User: A tryptophan on a helix near the end of the chain is the landmark of this site on a YcfA family protein from Bryobacterales.

The target is MAIQIKVRDLVTFLTGHGWQLKNTEGGHHHYVHPAKPGKVTLVGERGDDIGGFLLNSILRQAGLTLKEFRAWLNR

The starting nanobody, numbered sequentially, is QVQLQESGGGLVQPGGSLRLSCAASGSSVIILIMGWYRQAPGKQREQVATITLFGVTTYADSVKGRFTISRDNAKNTVYLQMNSLKPEDTAVYYCNARWPNDGFGLDESWGQGTQVTVSS

This is the structural model for those sequences.
Amino acid sequence: MAIQIKVRDLVTFLTGHGWQLKNTEGGHHHYVHPAKPGKVTLVGERGDDIGGFLLNSILRQAGLTLKEFRAWLNR
Amino acid sequence: QVQLQESGGGLVQPGGSLRLSCAASGSSVIILIMGWYRQAPGKQREQVATITLFGVTTYADSVKGRFTISRDNAKNTVYLQMNSLKPEDTAVYYCNARWPNDGFGLDESWGQGTQVTVSS
Repeated sequence: MAIQIKVRDLVTFLTGHGWQLKNTEGGHHHYVHPAKPGKVTLVGERGDDIGGFLLNSILRQAGLTLKEFRAWLNR
Repeated sequence: QVQLQESGGGLVQPGGSLRLSCAASGSSVIILIMGWYRQAPGKQREQVATITLFGVTTYADSVKGRFTISRDNAKNTVYLQMNSLKPEDTAVYYCNARWPNDGFGLDESWGQGTQVTVSS
């Protein structure tokens, strides 16, 4: 079953795990983590739905899992 | 709309301890980050410690090993345990809370502050 969630919930999850908005360029919202290399980029609006491969890819870039995210959503 | 109330400040001797508390109320938003900041007279407000909803902490170098931040998510309350206090810790300590805004950043709220005085 494909999970569909709002981008705002993904922002909450990332920020709760220490990812911080660094800057926004051309509708791309770049997040960084003080203890982790690299960046995570979100595109679109907070009310948009996100799921499937893109959601999993963003979570993997952040070093987080879909299992952890689903557990948070079902809290 | 988020209201913050600090408590636990006071006068203490060097080497002593204090525990600050800050309760958040007045909103149903999920508070992602809570923290403590301090400001001594004539100085800029500085970050002391922060803690996220999932327990990720940061500390200023000057307080590492002496201060411990914690939070109770069910009560929307953050605590700062301050041990081995020094005169240079004397400041007004402010609670801060941050939550998602309508964009991709955070809104924030500040408490009124609580005085901590460490006097020999």

How do they meet?

Expert: All structures and binding effects here are computed, not measured in a laboratory. That tryptophan, target W72, touches binder I30, L53 and F54. Binder L32 lies on the target helix at T12 and T15, while binder F104 reaches target V7, V11 and H29.

User: What does L32F+L53V do, in CDR1 and CDR2?

Expert: Predicted binding is weaker, so the start remains the running best. The leucines covered target T12, T15 and W72, but the variant has no reliable placement. The ring may crowd the helix, or valine may fall short of W72.

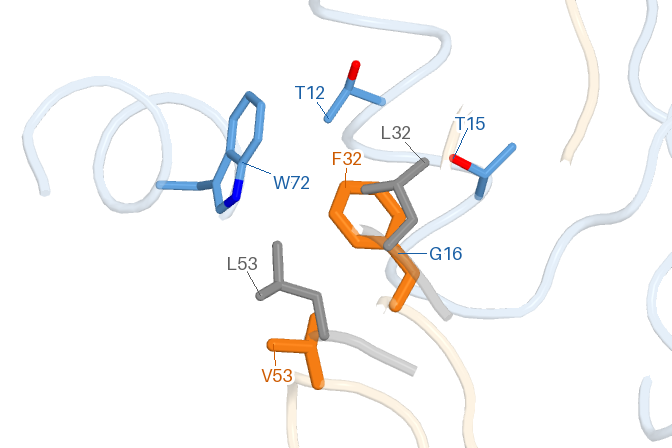
L32F+L53V near target T12, T15 and W72, with old side chains gray, new ones orange and target residues blue. Here and below, any dashes link polar atoms that lie close in one sampled model; the discussion ignores those that don't recur across predictions.

User: And L32Q+P100L+G103N+L106F, across CDR1 and CDR3?

Expert: It comes out ahead in the prediction and becomes the running best. Binder Q32 hydrogen-bonds to target T12, which leucine could not, and L100 meets target V11, where proline only grazed the surface. Binder F106 keeps the contact with target T15. Position 103 loses its backbone bond to target R46, but binder D102 gains a salt bridge there. No single substitution can take the credit.

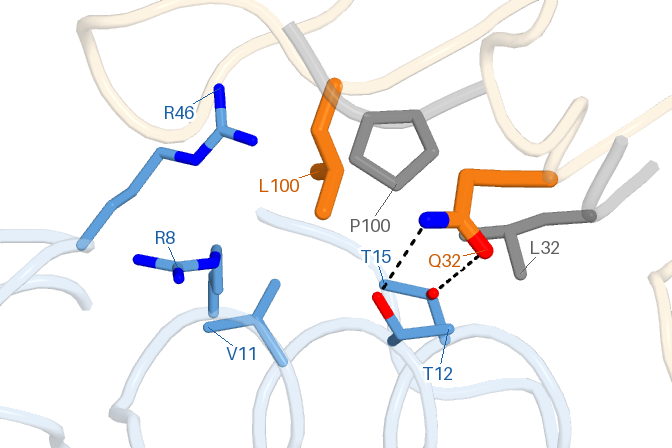
L32Q and P100L beside target V11, T12, T15 and R46.

User: What about Q32E+F54I, in CDR1 and CDR2?

Expert: Predicted affinity falls sharply, and no convincing complex forms. Glutamate puts a charge where a neutral amide bonded to target T12. Isoleucine removes the ring that lay against target F13, G16, H17 and W72. Either could be responsible.

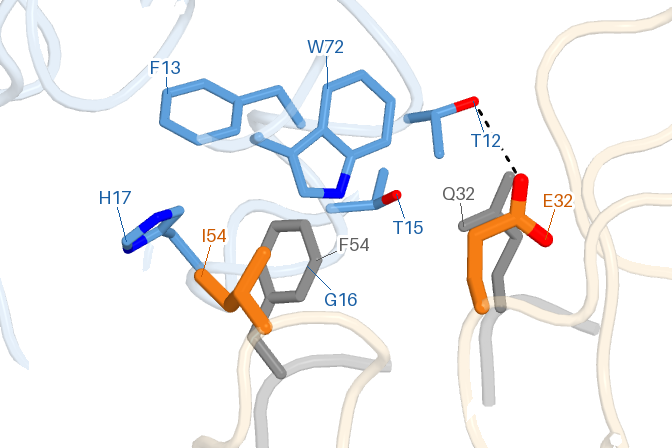
F54I and Q32E with target T12, F13, H17 and W72.

User: How does L53Y+L100R+N101H+F106M fare, in CDR2 and CDR3?

Expert: It underperforms badly in silico. Binder L53 only brushed the target, but L100 touched target V11, N101 made a backbone bond to target R46, and F106 covered target T15. The variant's position is uncertain. Arginine may suit the nonpolar V11 poorly, though the substitutions cannot be separated.

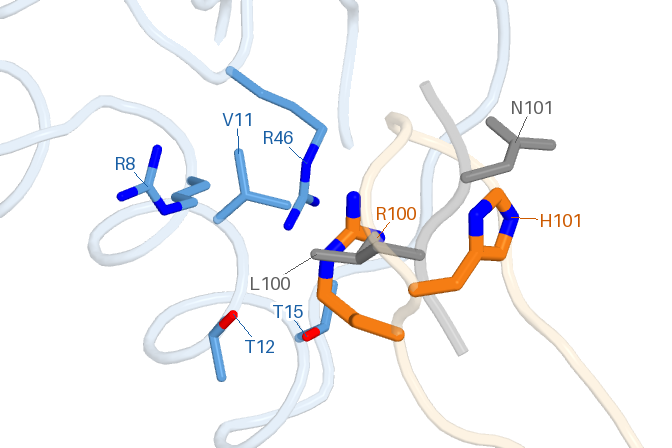
L100R and N101H near target R8, V11 and R46.

User: What happens with I33F alone, in CDR1?

Expert: It is predicted to strengthen binding greatly, giving a new running best. Isoleucine made no lasting contact, whereas phenylalanine reaches target T15 and Q20, plausibly filling space between helix and strand. Binder Q32 also gains target T15, and binder F106 moves from there to target L21.

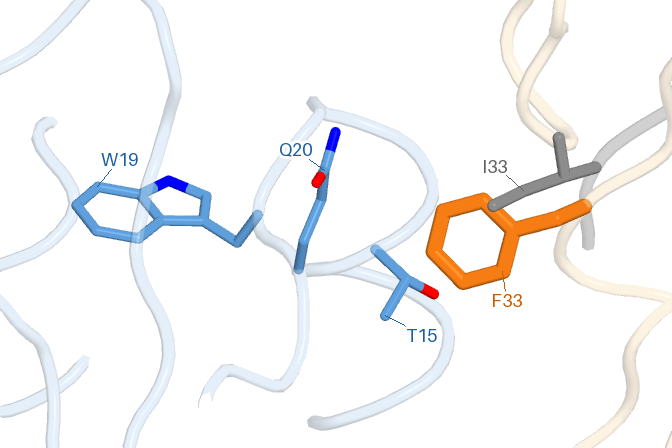
I33F beside target T15, W19 and Q20.

User: And F106S, in CDR3?

Expert: Predicted binding is much weaker. The ring rested against target L21, and serine finds no steady partner. Binder Q32 loses its bond to target T12, and binder L100 leaves target R8, despite new backbone bonds elsewhere. A hydrophobic side chain here may help seat the loop.

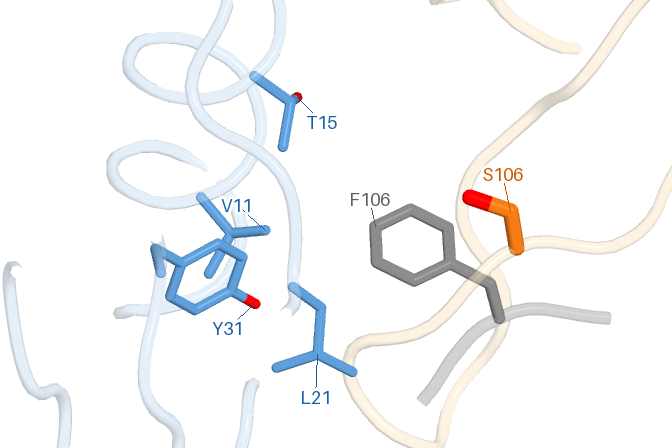
F106S with target V11, T15, L21 and Y31.

User: What of T58F+N101T, in CDR2 and CDR3?

Expert: The pair outperforms in silico and is carried forward. Neither old residue held a steady contact in the running best. Now binder F58 spreads over target G18, Q20 and P34, where glycine and proline offer good surfaces for a ring, and the T101 backbone bonds to target R8. Binder F106 leaves target L21. Either substitution, or both, could supply the gain.

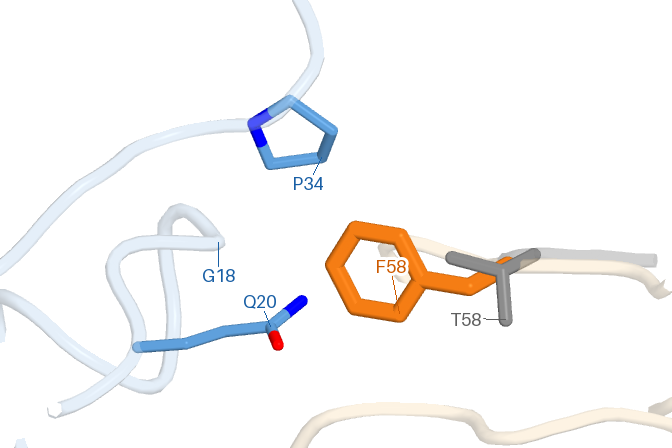
T58F beside target G18, Q20 and P34.

User: How about the reversions F33I+N103G, in CDR1 and CDR3?

Expert: This variant comes out far behind in the prediction. Position 33 gives up target T15 and Q20. Binder N103 touched target V7 and hydrogen-bonded to target D48, while glycine merely skims target R46. Given the earlier I33F result, losing the ring probably explains at least part of the drop.

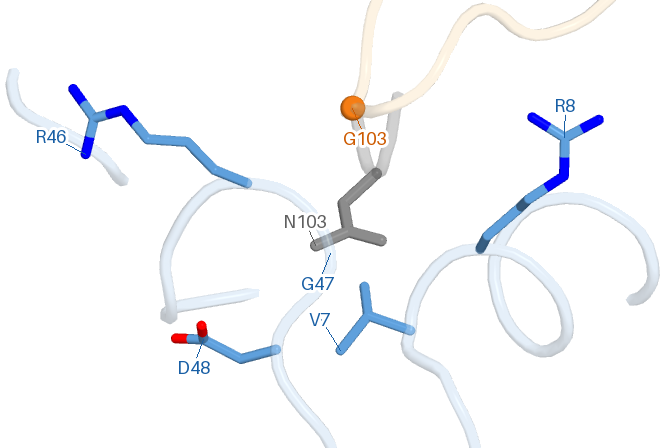
N103G near target V7, R46 and D48.

User: What does F54M+F104L do, in CDR2 and CDR3?

Expert: Predicted affinity is about level, and the running best stays. Methionine reaches the same target F13, G16, H17 and W72 as the ring. Binder L104 keeps target V7, H29 and G44, loses L42, and adds V43, E45, R46 and a backbone bond to H29. Binder N103 loses its contacts. Both positions seem to accept a nonaromatic hydrophobic residue, although opposing effects could cancel.

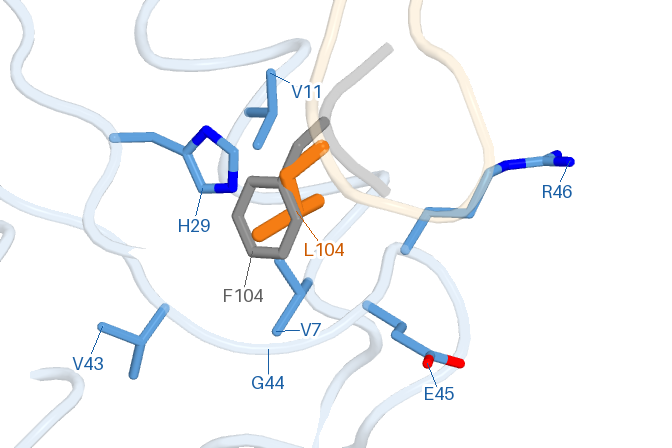
F104L among target V7, H29, V43 and G44.

User: And Q32F+T101N, in CDR1 and CDR3?

Expert: It is predicted to weaken binding severely, with no dependable pose. Phenylalanine cannot make the bond from binder Q32 to target T12, and the T101 backbone bond to target R8 may also suffer. Asparagine served at 101 in earlier designs, so the ring is the likelier cause.

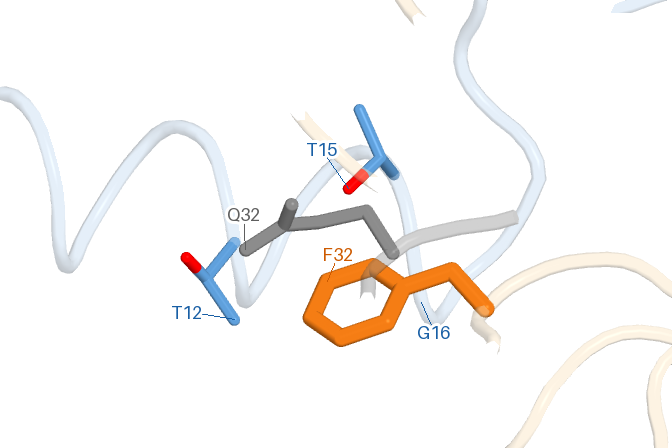
Q32F beside target T12, T15 and G16.

User: What about F106L, in CDR3?

Expert: Predicted binding is essentially unchanged, so the running best keeps F106. By now the ring only grazes target V11, T15 and Y31, and leucine has no steady contact. Set beside the serine result, this suggests that hydrophobic bulk matters more than aromaticity, though the backgrounds differ.

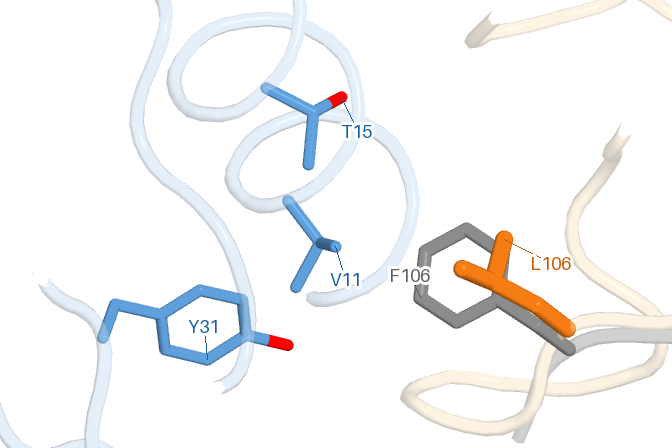
F106L near target V11, T15 and Y31.

User: How does F54G fare, in CDR2?

Expert: Predicted affinity drops steeply, and the nanobody has no trustworthy placement. Glycine removes the whole side chain that covered target F13, G16, H17 and W72, and may loosen the loop. Since methionine appears to serve, filling this patch probably counts for more than having a ring.

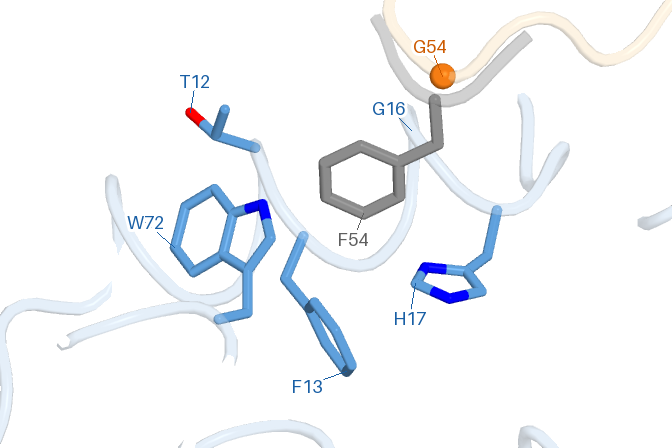
F54G with target F13, G16, H17 and W72.

User: And T52F, also in CDR2?

Expert: It falls far behind in the prediction. Threonine sat against target T15 and G16 and hydrogen-bonded to the G16 backbone. Phenylalanine cannot make that bond and lies on target G18 and Q20 instead. The pose shifts, pulling binder Q32 off target T12 and binder F33 off target T15. The space seems too tight for a ring.

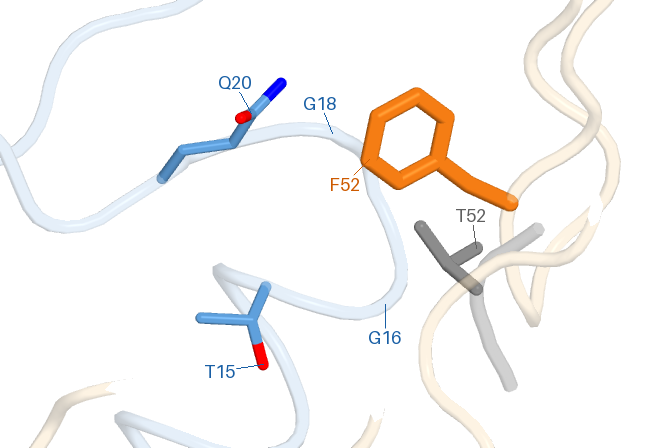
T52F beside target T15, G16, G18 and Q20.

User: What happens with Q32S+F33D+F54L+F58Y, across CDR1 and CDR2?

Expert: Predicted binding is far weaker, and no credible complex emerges. The old residues held target T12, T15, Q20, P34 and the patch around W72. Serine shortens the reach at 32, and aspartate puts a charge in place of the valuable ring at 33. Neither F54L nor F58Y can be judged from this mixture.

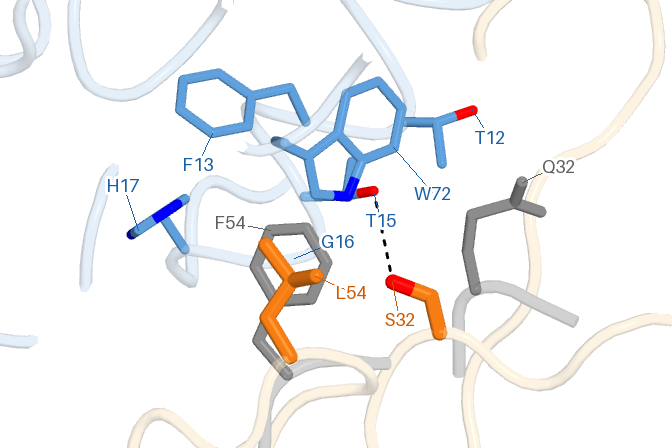
F54L and Q32S near target T12, T15, H17 and W72.

User: What of F33Y+L100W, in CDR1 and CDR3?

Expert: The pair underperforms heavily in silico, without a settled pose. Tyrosine adds a hydroxyl to the ring beside target T15 and Q20, and tryptophan replaces a leucine fitted against target R8 and V11. Crowding at either spot is plausible but unconfirmed.

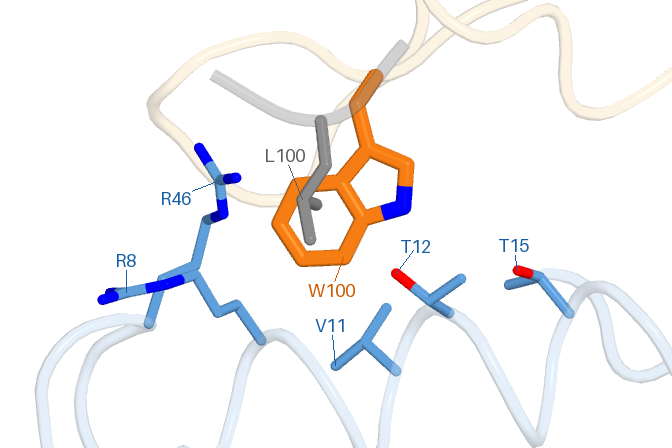
L100W beside target R8, V11 and T12.

User: And T52L+F104Y, in CDR2 and CDR3?

Expert: Predicted affinity falls a long way, and the arrangement is unresolved. Leucine lacks threonine's hydroxyl for bonding to target G16, echoing T52F. Tyrosine brings a polar tip toward target V7, H29, L42 and G44. Their separate costs are unknown.

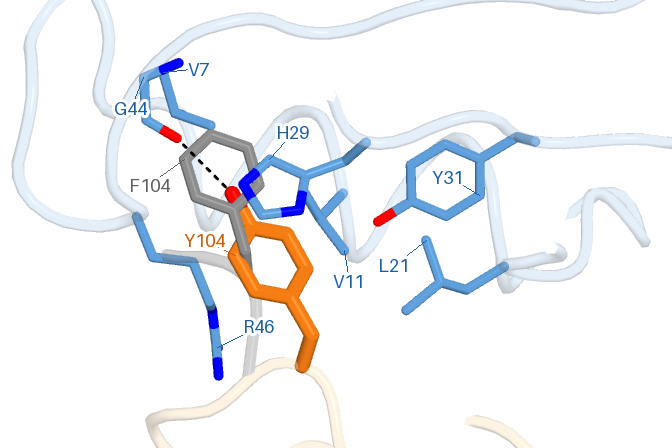
F104Y among target V7, H29, Y31 and G44.

User: Which design is best overall?

Expert: The one carrying L32Q+I33F+T58F+P100L+N101T+G103N+L106F. Its predicted binding is much stronger than the start's, and its interface is modelled with confidence.

Its sequence is QVQLQESGGGLVQPGGSLRLSCAASGSSVIIQFMGWYRQAPGKQREQVATITLFGVTFYADSVKGRFTISRDNAKNTVYLQMNSLKPEDTAVYYCNARWLTDNFGFDESWGQGTQVTVSS

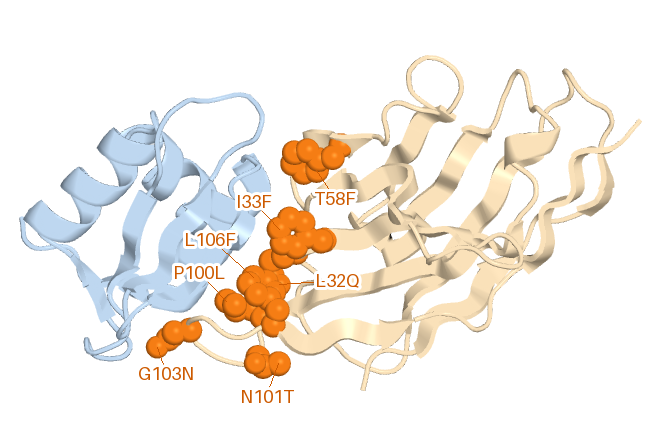
The whole final complex, with the target pale blue, the binder pale orange and side chains that differ from the start as orange spheres.

User: What does this target want from a binder?

Expert: The predictions favor hydrophobic cover around its helix, with a few well-placed hydrogen bonds. The clearest single-substitution evidence supports phenylalanine at binder 33 against target T15 and Q20, a small hydrogen-bonding threonine at 52 beside target G16, and a large hydrophobic residue at 54 by target F13, H17 and W72. Binder 106 favors phenylalanine or leucine despite little direct contact.

Evidence from combinations supports binder Q32 bonding to target T12, F58 over target G18 and P34, L100 on target V11, and phenylalanine or leucine at 104 near target V7 and H29. Binder T101 and N103 add bonds to target R8 and D48.

The predictions argue against bulk at binder 52, glycine at 54 and serine at 106. Less certainly, they disfavor charge at 32, 33 or 100, a ring at 32 or 100, and tyrosine at 33 or 104.